User: The target is a DUF4296 domain-containing protein from Wenyingzhuangia, possibly just one domain of it. Its site is mostly helical, mixing hydrophobic and charged side chains.

Target sequence: MKPYFFSLFFLFIVACDSNTIPKKPDNLIPQDKMATILADSYLARTAKNSVNKNGDRSINYHSLIYTKYNVDSLSFHNSLKYYTSDIKQHEEVLKQVENQLQQKLSLVEKELAKEVEKKQKEAKELNKKKDSIQ

Starting 70-residue minibinder: DDEREFLKLALKKVIYFIKIARRILRSLDDDGDEEEVESILKQLLDEEESDIAPFFFSAIMQIRAIKKRR

A model of the two together, with the target as the first chain:
Amino acid sequence: MKPYFFSLFFLFIVACDSNTIPKKPDNLIPQDKMATILADSYLARTAKNSVNKNGDRSINYHSLIYTKYNVDSLSFHNSLKYYTSDIKQHEEVLKQVENQLQQKLSLVEKELAKEVEKKQKEAKELNKKKDSIQ
Amino acid sequence: DDEREFLKLALKKVIYFIKIARRILRSLDDDGDEEEVESILKQLLDEEESDIAPFFFSAIMQIRAIKKRR
Repeated sequence: MKPYFFSLFFLFIVACDSNTIPKKPDNLIPQDKMATILADSYLARTAKNSVNKNGDRSINYHSLIYTKYNVDSLSFHNSLKYYTSDIKQHEEVLKQVENQLQQKLSLVEKELAKEVEKKQKEAKELNKKKDSIQ
Repeated sequence: DDEREFLKLALKKVIYFIKIARRILRSLDDDGDEEEVESILKQLLDEEESDIAPFFFSAIMQIRAIKKRR
């Protein structure tokens, strides 16, 4: 067997791997905005799946999100392809998404805690009024 | 009220899956533990709550492609 056959075959494999990172698209969505869109997108997809399991309504959140952020589907797709093309870059985008979602969760938990406190105070006032009548 | 409780649960679910995706990506970047990655893949394949599984599917395929190359 001639060793240059192995070298040619190996070069074809290496050449295929060298095209792993696509060019930066002309209409790239900035990373901060991309993370915000992705966070909202993941939440909307979760809500859609829950409604589809329990109800008859099907809501297309994709078009609502594109309108909300003033982006088109091609620009979003090309930006997503770019940001997910590199492992380090992909992880950094998801870190940003997680941070935004954690901030939203903290706010929702604070709002729910305030409602529980309000309902507990209202229940105590009703019990005091009931006791004084008797 | 019920909407805020639903939103809280959805946020926790999405954050959980994003944490998993980030762990997988960091493991791949740092020449990470293949046993840990395989364990996470088995858990994801078994989960009934795969509402966002299509979102992570490409990450799982990237892991399998990298594992084959090594």

How do they meet?

Reply: The binder's first helix lies along the target from Ile87 to Glu115 and also touches the target's Tyr42 to Ser50 stretch, as does the binder's third helix. All structures and outcomes here come from computation, not measurement. Each mutant is compared with the template, the best design so far.

User: Does mutating the binder's Ala10 to Val, Lys19 to Arg and Pro54 to Glu cost any binding?

Reply: No, predicted binding holds. In the first helix, Val10 fits against the target's Leu43, Thr46 and Ala47, where alanine only grazed, and Arg19 keeps the salt bridge to the target's Glu98. Position 54, in the third helix, makes no lasting contact. The pose shifts, but the template stays.

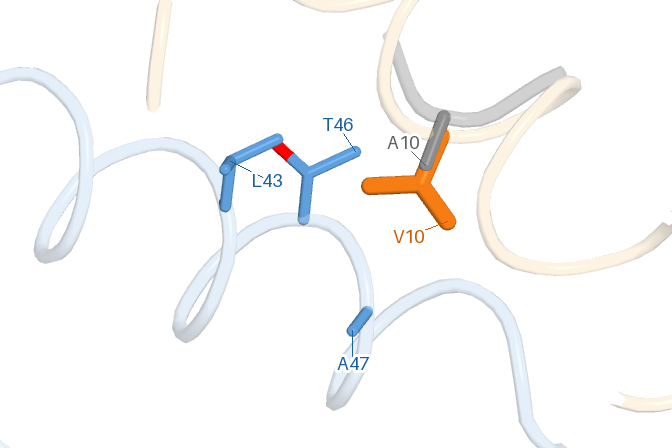
Ala10 to Val by the target's Leu43, Thr46 and Ala47, with the old side chain gray, the new orange and target residues blue. Each close-up shows one of several predicted models, with close polar atoms joined by dashes; only those that persist from model to model count as bonds in the text.

User: Do Arg22 to Ile and Phe55 to Tyr damage the interface?

Reply: No, binding is expected to hold. Ile22 still touches the target's Glu91, Leu94 and Lys95 but gives up the salt bridges to Glu91 and Glu98. Tyr55 keeps the contact with the target's Tyr42. The pose shifts, and new contacts elsewhere may compensate. Neither mutation is kept.

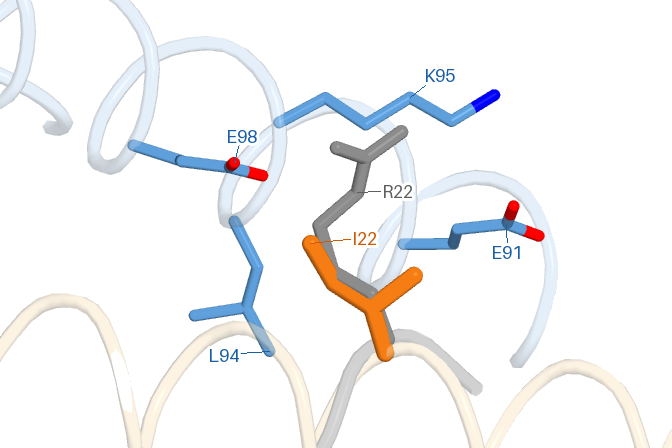
Arg22 to Ile with the target's Glu91, Leu94, Lys95 and Glu98.

User: Is Lys19 to Arg with Ala21 to Lys harmful or helpful?

Reply: Neither, by prediction. Arg19 again pairs with the target's Glu98. Lys21 reaches further than alanine, resting on the target's Leu94 and hydrogen bonding to its Tyr42, yet the template stands.

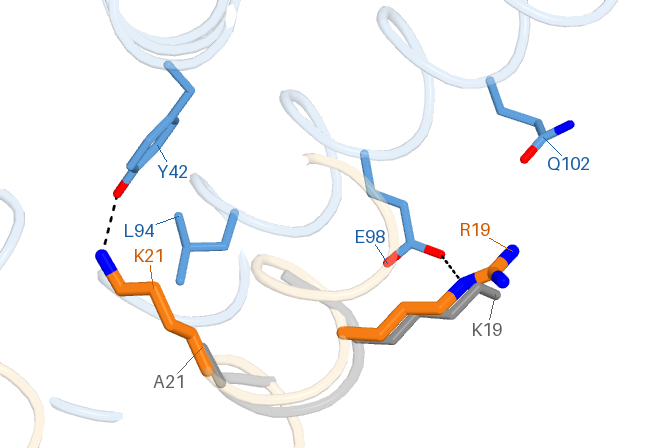
Lys19 to Arg and Ala21 to Lys with the target's Tyr42, Leu94, Glu98 and Gln102.

User: Is binding worse or better with Phe6 to Ser and Leu7 to Ile?

Reply: About the same in the model, so neither is adopted. Ser6 loses the ring's contacts with the target's Ala47 and Ser50, and Ile7 only brushes the target's Val108, which leucine lay against. These contacts near the helix's start seem dispensable.

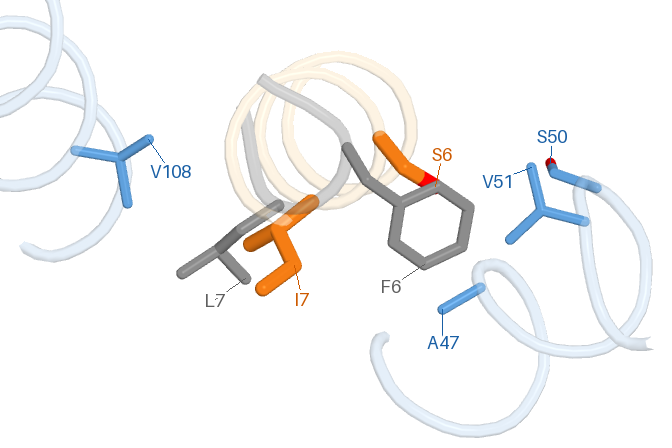
Phe6 to Ser and Leu7 to Ile with the target's Ala47, Ser50, Val51 and Val108.

User: Say we engineer in Leu11 to Met and Phe55 to Tyr. Gain, loss or no real change?

Reply: No real change is predicted, and the template remains. Leu11 sits among the target's Leu43, Leu101, Lys104 and Leu105. Methionine trades Leu101 for Val108 and, being hydrophobic and flexible, plausibly fills the same role. Tyr55 again meets the target's Tyr42.

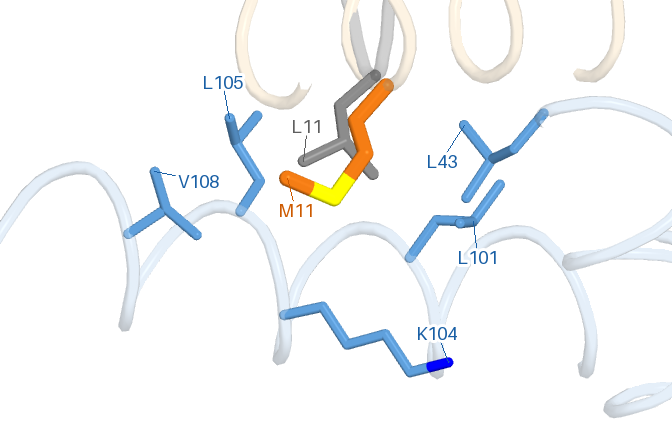
Leu11 to Met among the target's Leu43, Leu101, Lys104, Leu105 and Val108.

User: Is the mutant with Arg4 to Glu, Glu5 to Ser and Phe55 to Trp stronger or weaker than the template?

Reply: Modelled binding is about on par, so it is not kept. Glu4 replaces salt bridges to the target's Glu111 and Glu115 with like charges close together. Ser5 hardly reaches the target's Leu112, and Trp55 leaves its Tyr42. The pose shifts and some contacts form elsewhere, but they do not clearly explain this tolerance.

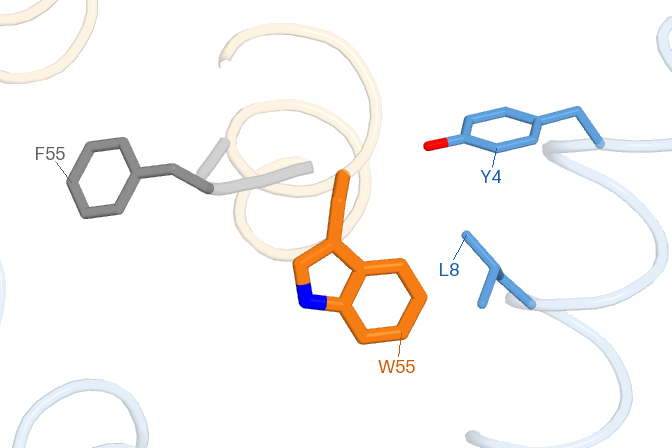
Phe55 to Trp, with the old binder laid onto the new pose and the target's Tyr4 and Leu8 drawn.

User: Do Leu7 to Trp and Asp51 to Thr cost us anything?

Reply: No cost is predicted, and the template is unchanged. Trp7 touches the target's Ala47 instead of Val108. In the loop before the third helix, Thr51 hydrogen bonds to the target's Asn49, as aspartate did through the backbone.

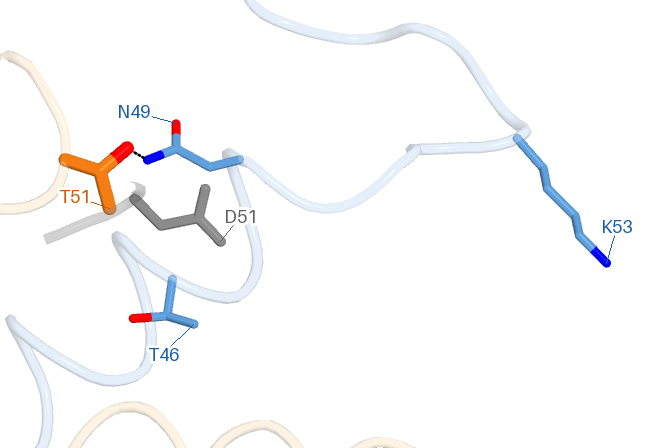
Asp51 to Thr with the target's Thr46, Asn49 and Lys53.

User: Do Asp1 to Leu, Lys19 to Ala and Arg22 to Lys damage the interface?

Reply: No, computed binding holds. Leu1 removes a negative charge near the target's Glu115 but makes no stable contact. Ala19 loses the salt bridge to the target's Glu98, while Lys22 keeps its own to Glu98 and loses Glu91. Relief and loss may cancel. The template stays.

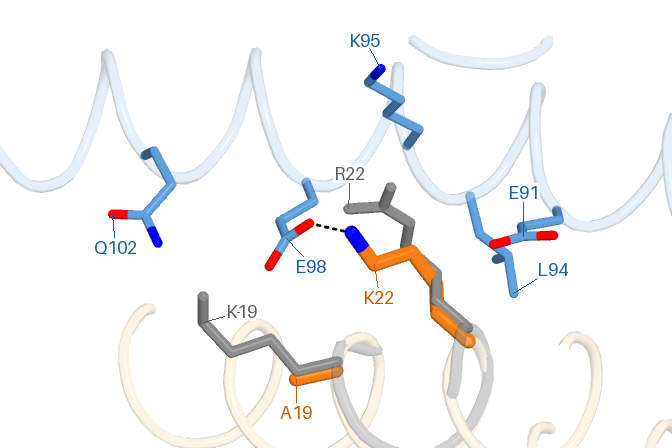
Arg22 to Lys and Lys19 to Ala with the target's Glu91, Leu94, Lys95, Glu98 and Gln102.

User: Are Asp1 to Ser, Lys19 to Arg and Ala59 to Glu harmful or helpful together?

Reply: Helpful, the prediction says, and this mutant becomes the template. Ser1 swaps likely repulsion from the target's Glu115 for a backbone hydrogen bond to it. In the third helix, Glu59 forms a salt bridge with the target's Arg45, where alanine had no lasting contact. Arg19 keeps the pairing with the target's Glu98, and the pose shifts. Arg19 appeared in two neutral mutants, so I suspect the other mutations, though neither is isolated.

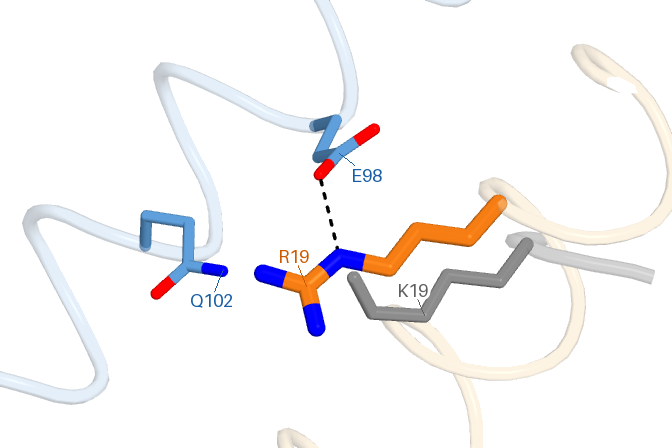
Lys19 to Arg with the target's Glu98 and Gln102.

User: Is binding worse or better with Ser1 to Lys, Glu5 to Val and Leu28 to Val?

Reply: Worse, as modelled, so the template stays. Lys1 loses the hydrogen bond to the target's Glu115 and forms no salt bridge in its place. Val5 only skims the target's Leu112, while Val28 gains contact with its Ile87. A looser start to the helix may be responsible, although Ser5 lost similar contact in a neutral mutant.

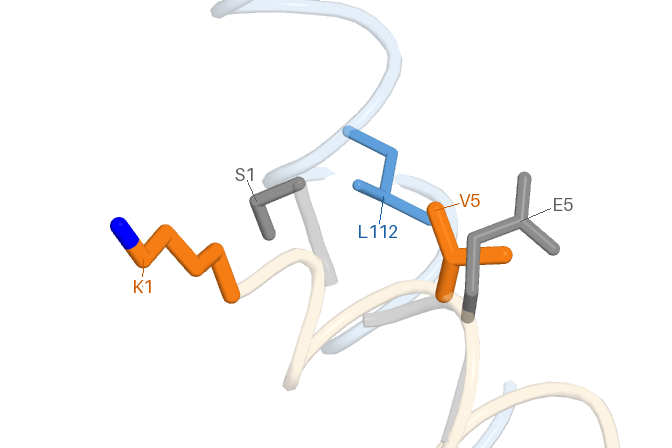
Ser1 to Lys and Glu5 to Val by the target's Leu112, with the old binder laid onto the new pose.

User: Say we introduce Asp29 to Glu and Pro54 to Glu. Gain, loss or no real change?

Reply: No real change is expected. At the first helix's far end, Glu29 touches the target's Ile87 and Lys88 as aspartate did, and Glu54 again finds no partner. Neither is carried forward.

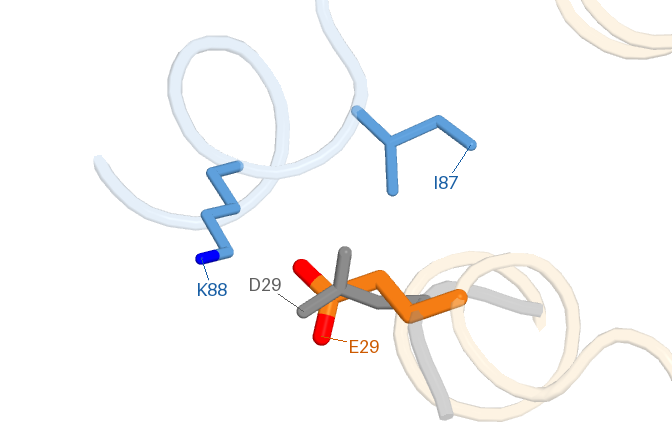
Asp29 to Glu with the target's Ile87 and Lys88.

User: Is the mutant with Phe6 to Ile, Leu11 to Glu and Arg22 to Tyr stronger or weaker?

Reply: Predicted to be weaker, and it is set aside. Ile6 loses the target's Ala47. Glu11 hydrogen bonds to the backbone of the target's Leu105 but loses Leu101 and Val108. Tyr22 trades its salt bridges for a hydrogen bond to the target's Glu98. Positions 6 and 22 tolerated changes before, so a charge in the hydrophobic patch at 11 is the likeliest cause, though it is not tested alone.

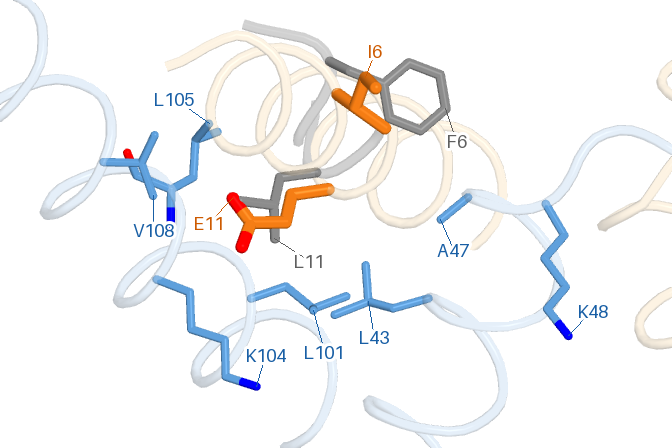
Leu11 to Glu and Phe6 to Ile with the target's Leu43, Ala47, Lys48, Leu101, Lys104, Leu105 and Val108.

User: Do Ala10 to Val and Lys67 to Tyr cost any binding?

Reply: No, the model shows a gain, and both enter the template. Val10 again fills in against the target's Leu43, Thr46 and Ala47. Late in the third helix, Tyr67 keeps lysine's hydrogen bond to the target's Thr84 backbone and its contact with Ile87. The broad ring also lies against the target's Thr84, Asp86 and His90, with a new hydrogen bond to His90. Val10's earlier neutral mutant points toward tyrosine, but the template differed then.

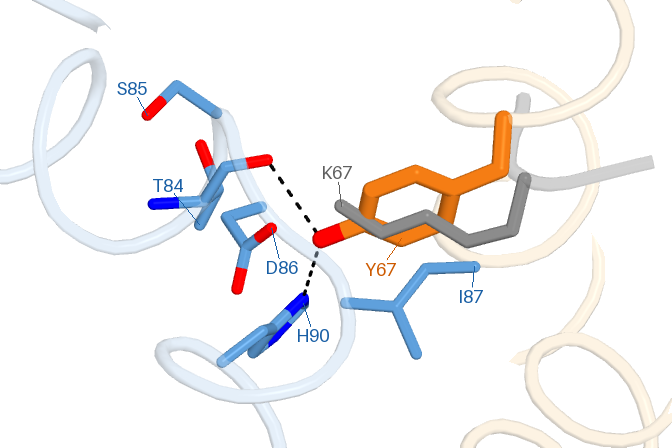
Lys67 to Tyr with the target's Thr84, Ser85, Asp86, Ile87 and His90.

User: Do Gly32 to Tyr and Pro54 to Glu damage the interface?

Reply: No, predicted binding holds. Neither loop position 32 nor position 54 engages the target consistently, before or after. The template stands.

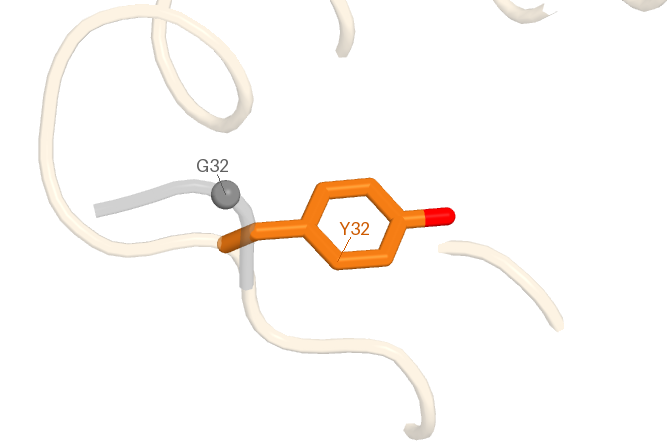
Gly32 to Tyr, with no target residue close enough to draw.

User: Are Asp29 to Glu, Arg64 to Val and Arg69 to Asn harmful or helpful?

Reply: Neither, according to the prediction, so none is kept. In this template Asp29 forms a salt bridge with the target's Lys88, and glutamate preserves it. Positions 64 and 69, in the third helix, make no lasting contact either way.

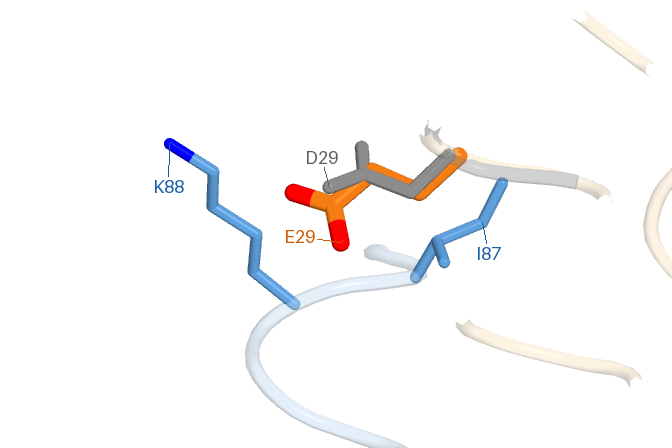
Asp29 to Glu beside the target's Ile87 and Lys88.

User: Is binding worse or better with Asp29 to Glu and Ile52 to Val?

Reply: Better, by prediction, and both join the template. Glu29 keeps the salt bridge to the target's Lys88. At the start of the third helix, Val52 retains the target's Thr46 and Asn49 and adds Ser50, while the binder's Glu59 gains a hydrogen bond to the target's Tyr42. The smaller valine may seat the helix better. However, a neutral mutant showed similar new contacts, so they do not fully explain the gain.

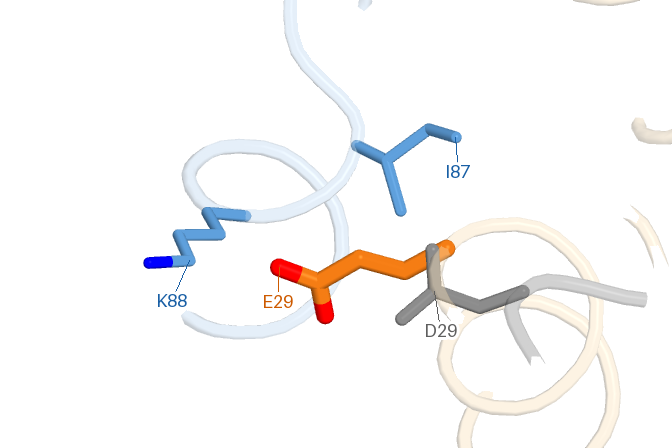
Asp29 to Glu near the target's Ile87 and Lys88.

User: Which design is best overall?

Reply: The current template, which is predicted to bind far better than the start, with a confidently modelled interface. It carries Ser1, Val10, Arg19, Glu29, Val52, Glu59 and Tyr67.

Final sequence: SDEREFLKLVLKKVIYFIRIARRILRSLEDDGDEEEVESILKQLLDEEESDVAPFFFSEIMQIRAIYKRR

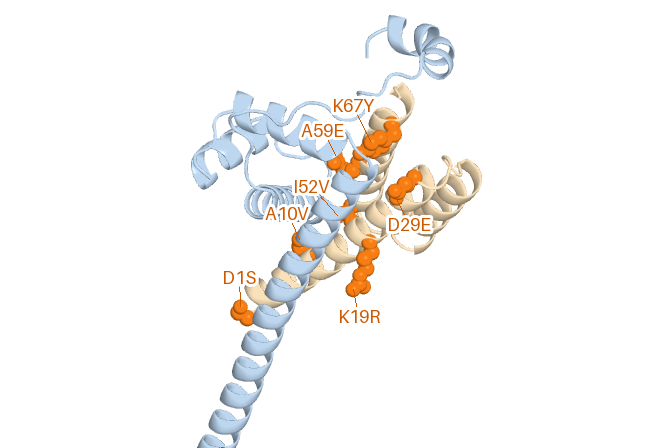
The final complex, target pale blue and binder pale orange, with side chains that differ from the start as orange spheres.

User: What does this target want from a binder?

Reply: The predictions favor a hydrophobic stripe on the first helix. The binder's Val10, Leu11, Val14, Ile15 and Ile18 cover the target's Tyr42, Leu43, Leu94, Leu101 and Leu105, with Leu25 continuing to Ile87. Position 11 accepts leucine or methionine; 14, 15, 18 and 25 are untested.

Complementary charges flank that stripe: arginines at binder positions 4, 19, 22 and 26 face target glutamates, and an acid at 29 faces the target's Lys88. The bridges from 4, 19 and 22 can be lost without predicted cost in some combinations.

The favored mutants, always with several changes together, put serine at the binder's first position and tie down its third helix: valine at 52 by the target's Thr46 and Ser50, glutamate at 59 by its Arg45, and tyrosine at 67 between its Thr84 and His90.

The predictions argue against a charge at binder position 11 and, more tentatively, against losing Ser1's hydrogen bond. They suggest little to gain at binder positions 32, 54, 64 and 69, which stay clear of the target.